# Tuning a minibinder against antibiotic biosynthesis monooxygenase

The target is antibiotic biosynthesis monooxygenase from Caldilineaceae.

Target sequence: MTDRIRMVAEFTVKPENLAAFKRLVGQIVDLVARNEPDALSYEWFFNDDESICTILEVYKDVPAVNAHMANVGPTLYEIMDVAPMTLLHVCGAVPDEMKPTIASMGGTVHTPFAGITREFVAA

Starting binder: MSAEELDEYIKQFKALIKAYDKAIEKIKEAGENSDDEDVKEITEKLWKKLSFLRALLAFFLLYFEDKKEEAEDD

This is the structural model for those sequences.
């Protein structure tokens, strides 16, 4: 499973922007659910006071990442207007030509080192 | 969408990214060359927003290249 690309990002949300942020996240999740069969996981989490929102993402491969950004890029731009993205880690075997684009978003690339991935079996 | 149509979008997006790169460079230079802290702050906010939009254009370009590859394999 060396093709998978995983991401973690954090957004800082001010109280006055929380309702708009939640609405936009609802929109982006709906876009992903409808249009991205190769977005394998796309989950947003709040800390206790909802001032920090973390997203954990898993994509099948690099083309799935490109399709994701094409599908939701404009909505993500709106999210960043109401909540700065304060961390972006892109984890996986990222092509060299994609690295400058990740950096221009404020992200860093993290190369595979070790681990296991298991498929869930519903019982 | 045909491979020829995708080639045209790819060409147009490459030109747009190049224009964004030039604009970002000039805005960074204006901030770096200014002694006014308000100008430095405004230019930094602007080139960071443009850099994010440039990243979106780059992802669209990669998406079109992926679609072109799929069309050529058919």
């Amino acid at each position: 499973m060396t093709d998978r690309i995983r991401m973690v990002a954090e957004f800082t949300v001010k109280p006055e922007n929380l309702a708009a942020f939640k609405r936009l996240v609802g929109q982006i999740v709906d876009l992903v659910a409808r249009n991205e069969p190769d977005a394998l996981s796309y989950e947003w989490f709040f800390n206790d006071d909802e001032s920090i929102c973390t997203i954990l993402e898993v994509y099948k491969d690099v083309p799935a990442v490109n399709a994701h950004m094409a599908n939701v890029g404009p909505t993500l731009y709106e999210i960043m207007d109401v909540a700065p993205m304060t961390l972006l880690h892109v984890c996986g075997a990222v092509p060299d030509e994609m690295k400058p684009t990740i950096a221009s978003m404020g992200g860093t690339v993290h190369t595979p080192f070790a681990g296991i991935t298991r498929e869930f079996v519903a019982a | 969408m045909s491979a020829e149509e995708l080639d045209e979008y790819i060409k147009q997006f490459k030109a747009l990214i190049k224009a964004y790169d030039k604009a970002i460079e000039k805005i960074k230079e204006a901030g770096e060359n200014s002694d006014d802290e308000d100008v430095k702050e405004i230019t930094e906010k602007l080139w960071k927003k443009l850099s994010f939009l440039r990243a979106l254009l780059a992802f669209f370009l990669l998406y079109f290249e992926d679609k072109k590859e799929e069309a050529e394999d058919d």

Every structure and binding outcome here is computed, and none is measured.

## F59->Y

How does the F59->Y variant stack up against its parent, the best design so far, on predicted binding?

Result: Behind it. F59, on the binder's second helix, rests against target M69, M98, T101 and M105. Tyrosine adds only a hydroxyl, yet the variant has no reliable placement on the target. A polar group may be costly among these methionines.

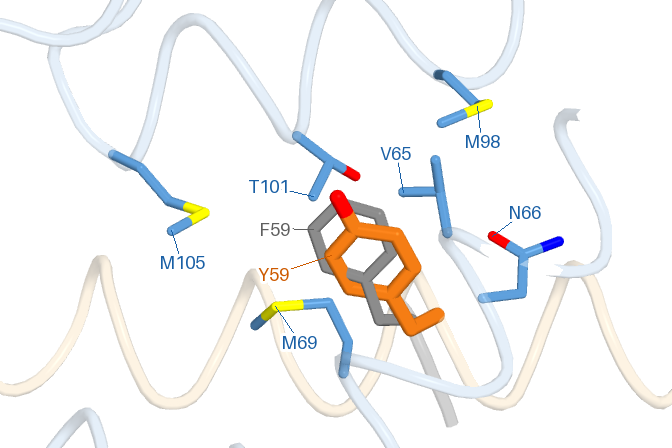
F59->Y near target M69, M98, T101 and M105, with the old side chain gray, the new one orange and target residues blue. Each close-up shows one of several predicted models, with close polar atoms joined by dashes; a bond that most other predictions lack is treated as absent in the text.

## L53->Y

Should L53->Y go into an affinity-maturation round?

Result: Optional; predicted binding seems unaffected. Binder L53 lies against target Y77. A second tyrosine could in principle stack there, but the variant's pose is too uncertain to tell. The parent keeps its leucine.

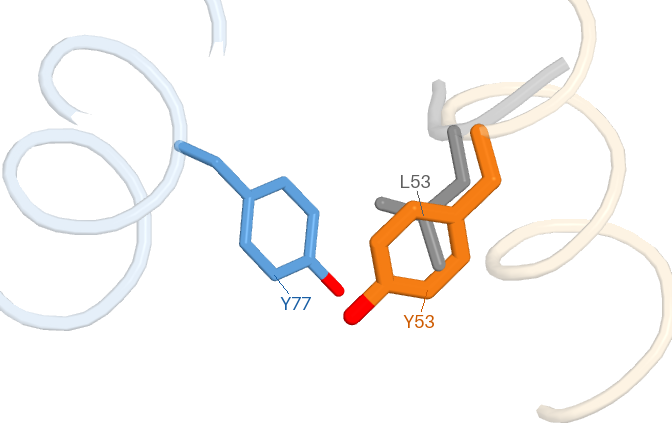
L53->Y beside target Y77.

## K49->Q and F52->E

If the binder carried K49->Q and F52->E, would its predicted binding get stronger?

Result: No, it would weaken. Binder K49 forms a salt bridge with target D81, while F52 covers target L76, Y77, M80 and M105. Glutamine gives up the positive charge, and glutamate brings a negative one to a greasy patch. Either could be responsible, and no dependable pose emerges.

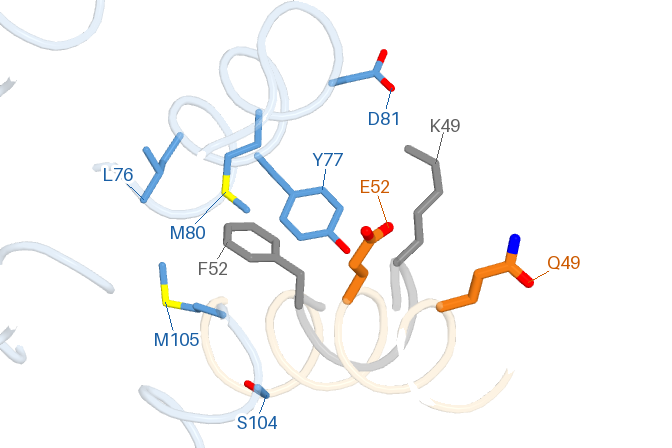
K49->Q and F52->E near target L76, Y77, M80, D81 and M105.

## L56->S

Does L56->S leave predicted binding better or worse than the parent's?

Result: Worse. Binder L56 sits over target G73. Glycine has no side chain, so it leaves room on a helix for a partner's nonpolar group. Serine is probably too small and polar to fill that room, though the variant's placement is unresolved.

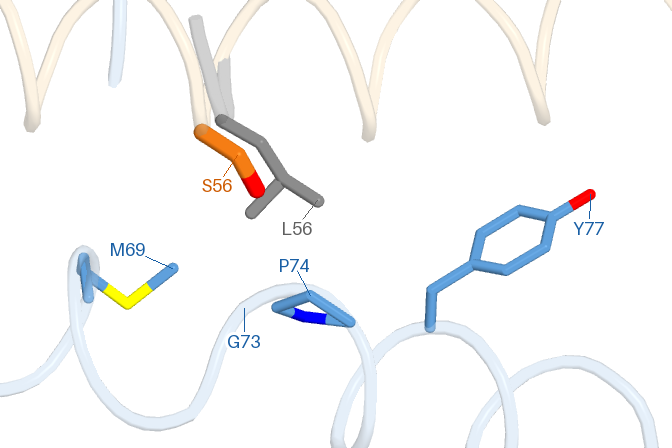
L56->S near target M69, G73, P74 and Y77.

## F52->E and L62->V

Is pairing F52->E with L62->V neutral for predicted binding?

Result: No, it is detrimental. Glutamate again replaces the binder ring covering target L76, Y77, M80 and M105, while valine shortens a leucine that reaches target N66 and M98. The complex is not modelled with confidence. F52->E is a natural suspect, being common to two weaker variants, but neither isolates it.

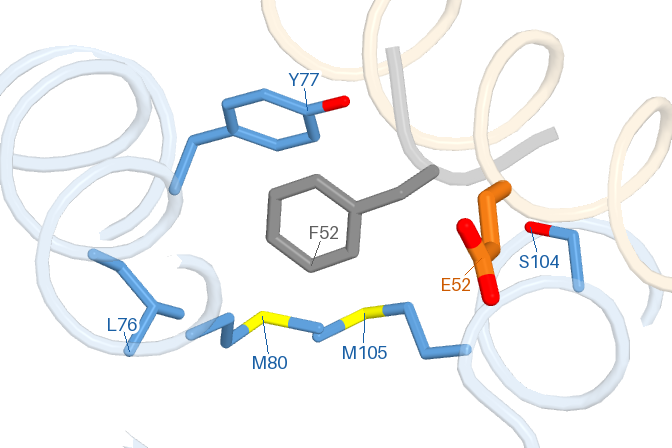
F52->E near target L76, Y77, M80 and M105.

## L53->I

Where does L53->I stand against the parent on predicted binding?

Result: Roughly level. Binder L53 packs against target Y77, whereas isoleucine, which branches closer to the backbone, only grazes it. A snug fit here does not seem essential. The parent is unchanged.

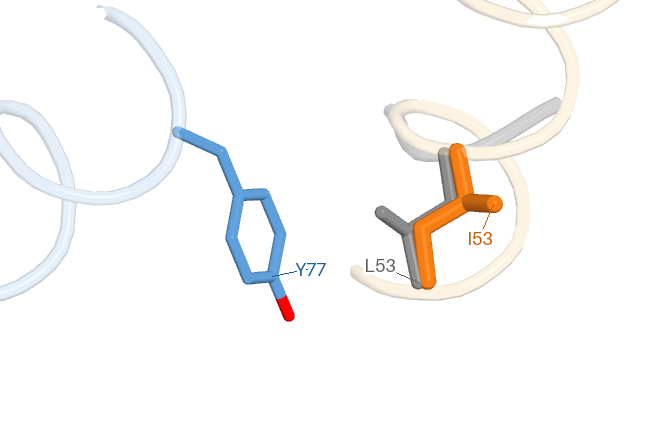
L53->I beside target Y77.

## F59->I and F60->T

Do F59->I and F60->T belong together in an affinity-maturation round?

Result: No; they seem to undermine predicted binding. The binder loses two rings, one against target M69, M98, T101 and M105, the other against target A70. Isoleucine may be too short to span the methionines, but this variant has no trustworthy pose and cannot separate the two effects.

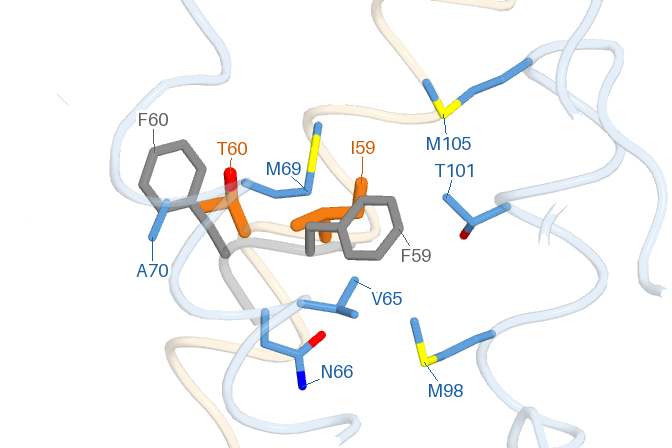
F59->I and F60->T near target M69, A70, M98, T101 and M105.

## F60->T and E70->A

Would F60->T with E70->A be expected to strengthen binding?

Result: Yes, it would get stronger. Binder F60 lies on target A70, which threonine only brushes. Binder position 70 makes no lasting target contact as either glutamate or alanine. The contacts do not explain the gain, and neither mutation can claim it alone. Still, the ring at 60 is dispensable here, which casts suspicion on F59->I in the previous pair. Both mutations enter the parent.

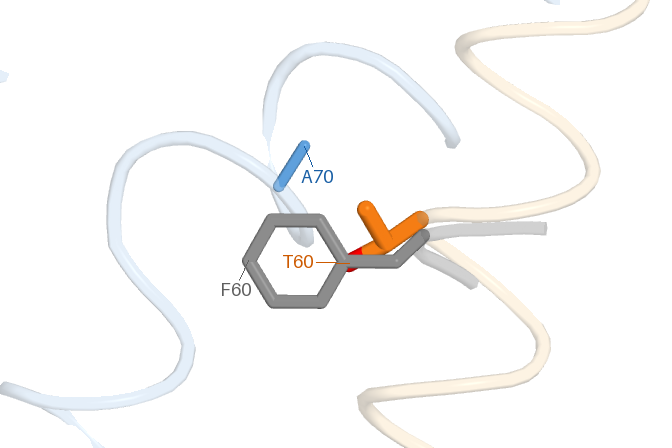
F60->T beside target A70.

## L53->A

Is predicted binding better or worse with L53->A?

Result: Worse. Alanine keeps only a trace of the leucine's contact with target Y77, and a new backbone hydrogen bond between binder K49 and that tyrosine does not make up for it. Since isoleucine is tolerated despite a similarly light touch, side-chain bulk may matter more than exact fit.

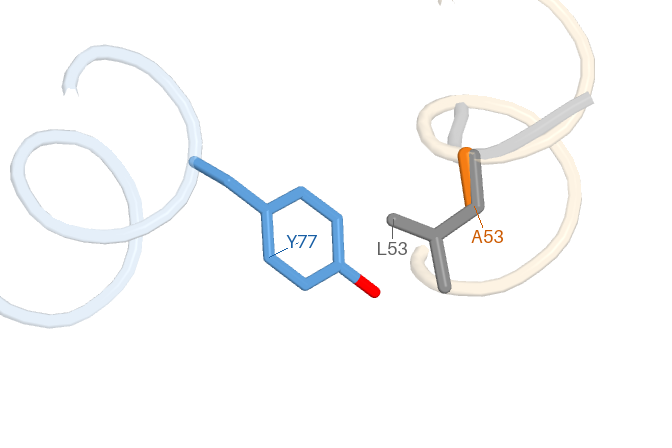
L53->A beside target Y77.

## L56->F and F59->W

Is the combination of L56->F and F59->W neutral for predicted binding?

Result: No, it is harmful. In the parent, binder L56 covers target G73, and F59 meets target N66, M69, M98, T101 and M105. Enlarging both may crowd the interface and hold the helices apart. With no firm pose, the blame cannot be divided.

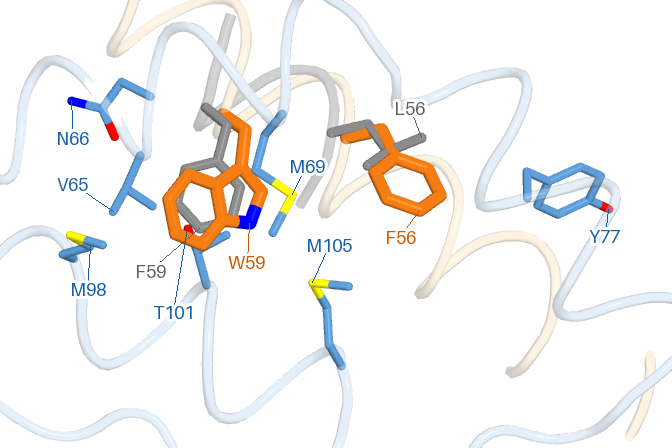
L56->F and F59->W near target N66, M69, Y77, M98, T101 and M105.

## L53->I with T60 and A70 in place

How does L53->I compare with the present parent on predicted binding?

Result: About even. As before, the binder's isoleucine skims target Y77 where leucine packs against it. A nonpolar side chain of the same size appears to serve equally well, and L53 stays.

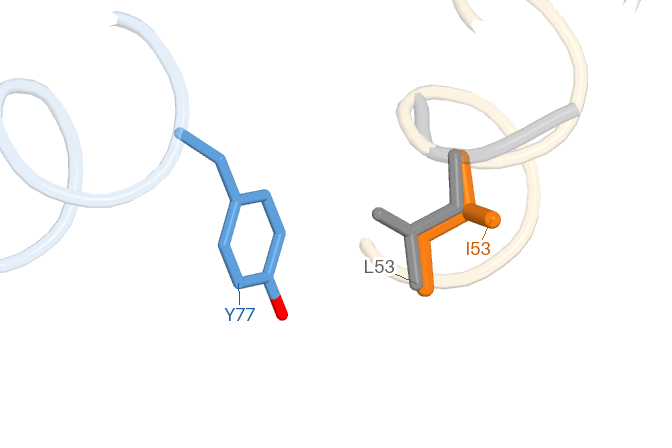
L53->I next to target Y77.

## F52->L

Should F52->L go forward to affinity maturation?

Result: No; it seems to reduce predicted binding. This mutation tests binder position 52 alone, without adding a charge. The variant's pose is uncertain, but being hydrophobic is apparently not enough. The broad phenylalanine ring probably covers target L76, Y77, M80 and M105 in a way leucine cannot.

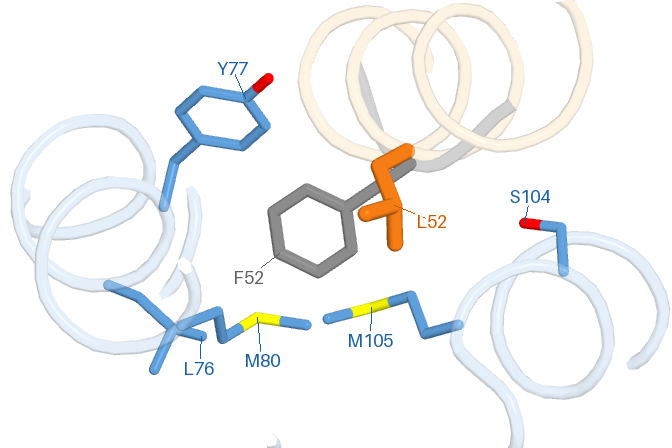
F52->L near target L76, Y77, M80 and M105.

## Y63->K

If the binder carried Y63->K, would its modelled binding get stronger?

Result: No, it would weaken sharply. Binder Y63 lies across target N66, A67 and A70, where the small alanines leave space for a flat ring. Flexible, charged lysine probably covers that surface poorly, and the variant finds no convincing position on the target.

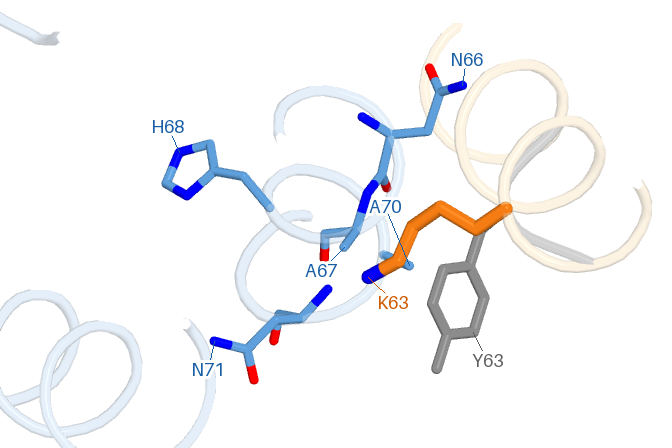
Y63->K, laid onto the earlier design's pose, near target N66, A67 and A70.

## L56->V

Does L56->V make for better or worse predicted binding?

Result: Better. Valine keeps the contact with target G73. Elsewhere, binder T60 now settles against target A70, while binder F59 loses touch with target M105. A compact nonpolar group may let the helix sit closer to the glycine while retaining packing that serine cannot supply. V56 joins the parent.

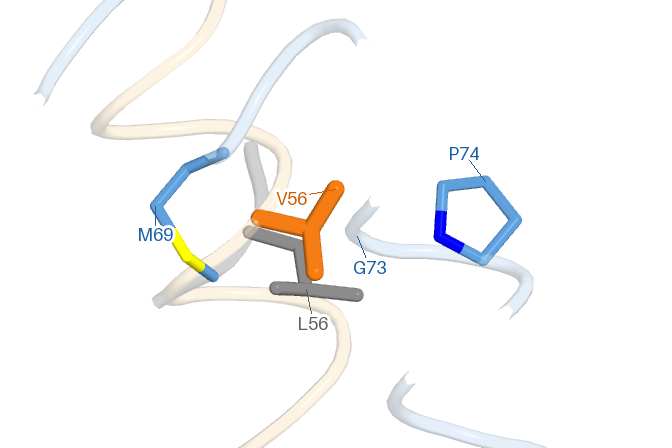
L56->V near target M69, G73 and P74.

## L53->A with V56 in place

Is L53->A neutral for predicted binding in this parent?

Result: No, it is detrimental. The binder's alanine again hardly reaches target Y77, against which leucine packs. Seeing the same loss in two parents strengthens the inference that position 53 needs more than a methyl group.

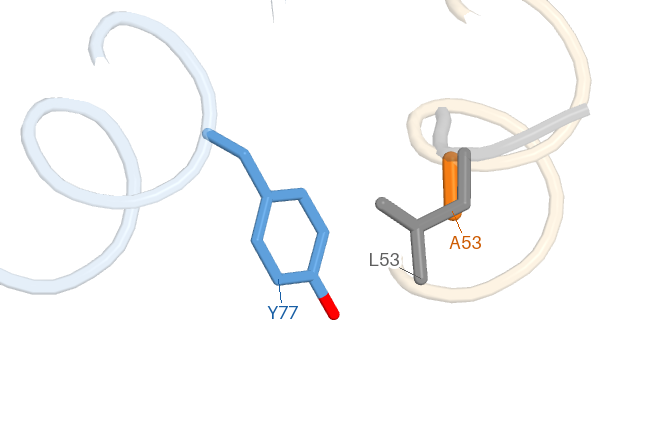
L53->A next to target Y77.

## F52->L and D66->L

How does the variant with F52->L and D66->L stack up on predicted binding?

Result: Far behind the parent. The binder loses its ring over target L76, Y77, M80 and M105. It also loses D66, which touches target P63 and makes a hydrogen bond to target N66 that leucine's side chain cannot. No credible pose remains. F52->L alone costs less in an earlier parent, which suggests, without proving, that D66 matters too.

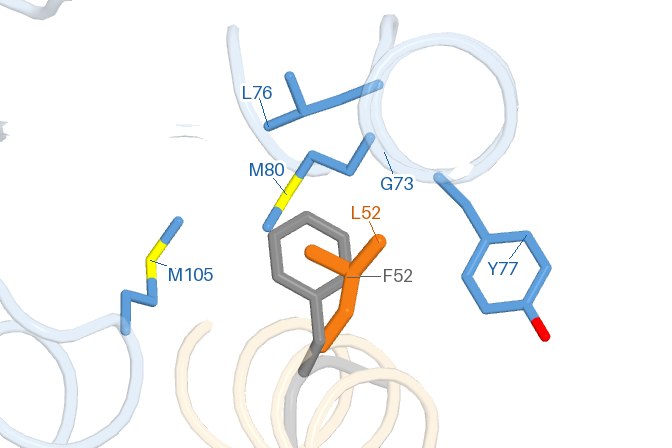
F52->L near target L76, Y77, M80 and M105.

## A58->Q

Does A58->Q merit a place in an affinity-maturation round?

Result: Yes; it seems to boost predicted binding. Both alanine and glutamine pack against target T101, and binder F59 regains its contact with target M105. The longer side chain may cover more of the threonine while its amide stays comfortable near water, though no new hydrogen bond appears. Q58 is carried forward.

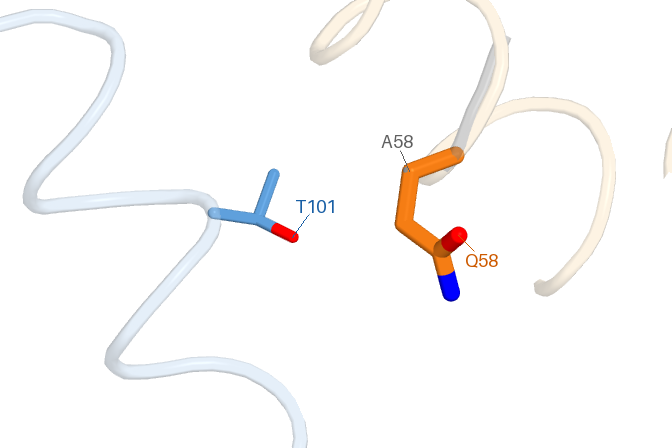
A58->Q beside target T101.

## L62->W

Would the binder be expected to hold the target more strongly with L62->W?

Result: Yes, it would. In this parent, binder L62 packs only against target N66. Tryptophan keeps that contact and extends to target E97, M98 and T101. Its large ring system seems to span a gap between target helices that leucine leaves open. W62 becomes part of the parent.

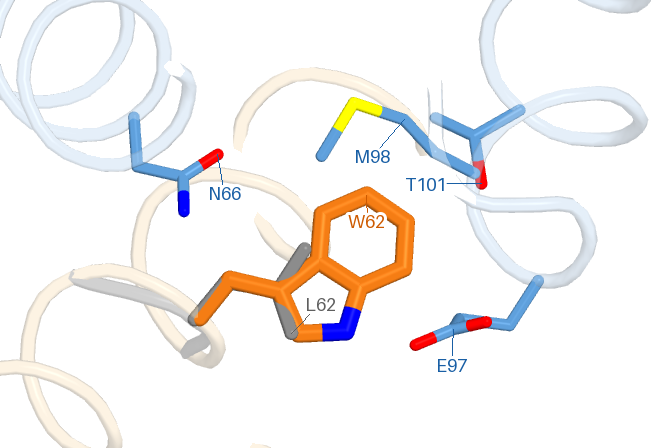
L62->W near target N66, E97, M98 and T101.

## S51->T

Does S51->T leave predicted binding better or worse?

Result: Neither; it looks about equal. Binder S51 only grazes target S104, and threonine's extra methyl group turns this into a packing contact. So small an addition apparently contributes little, and the parent keeps its serine.

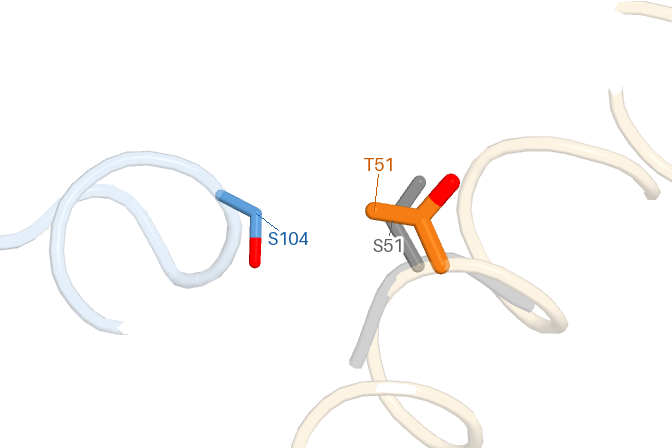
S51->T beside target S104.

## What the predictions favor

The best design carries L56->V, A58->Q, F60->T, L62->W and E70->A. It is predicted to bind far better than the starting binder, and its interface is modelled with confidence.

Final binder: MSAEELDEYIKQFKALIKAYDKAIEKIKEAGENSDDEDVKEITEKLWKKLSFLRAVLQFTLWYFEDKKEAAEDD

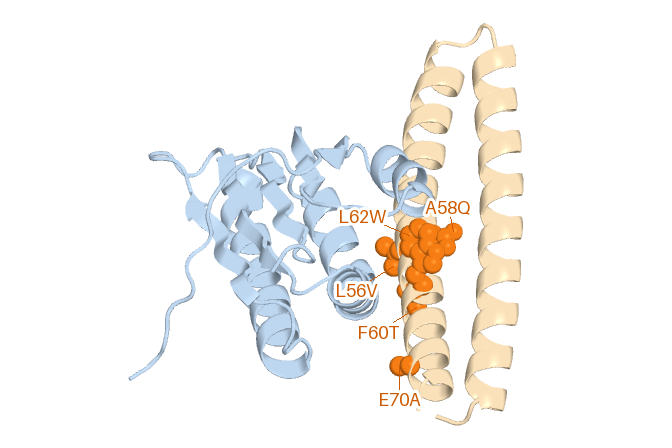
The final complex, with the target pale blue, the binder pale orange and the side chains that differ from the start as orange spheres.

The predictions favor a largely hydrophobic face on the binder's second helix, with aromatic rings at particular sites. Binder F52 covers target L76, Y77, M80 and M105. Binder F59 ends up against target V65, N66, M69, M98 and T101, its contact with M105 coming and going between models. Binder Y63 lies over target N66, A67 and A70, and W62 reaches from target N66 to E97, M98 and T101.

Between the rings, size appears to matter. Binder position 56 does best with compact valine over target G73, and position 53 takes leucine or isoleucine beside target Y77. Glutamine at 58 suits target T101, and threonine suffices at 60 against target A70. At the ends of the interface, binder K49 pairs with target D81 and binder D66 hydrogen-bonds to target N66. Both look worth keeping, although neither is tested alone.

The predictions argue against leucine at binder position 52, alanine at 53, serine at 56, tyrosine at 59 and especially lysine at 63. With less certainty, since these come in pairs, they also discourage glutamate at 52, isoleucine at 59 and enlarging 56 and 59 together.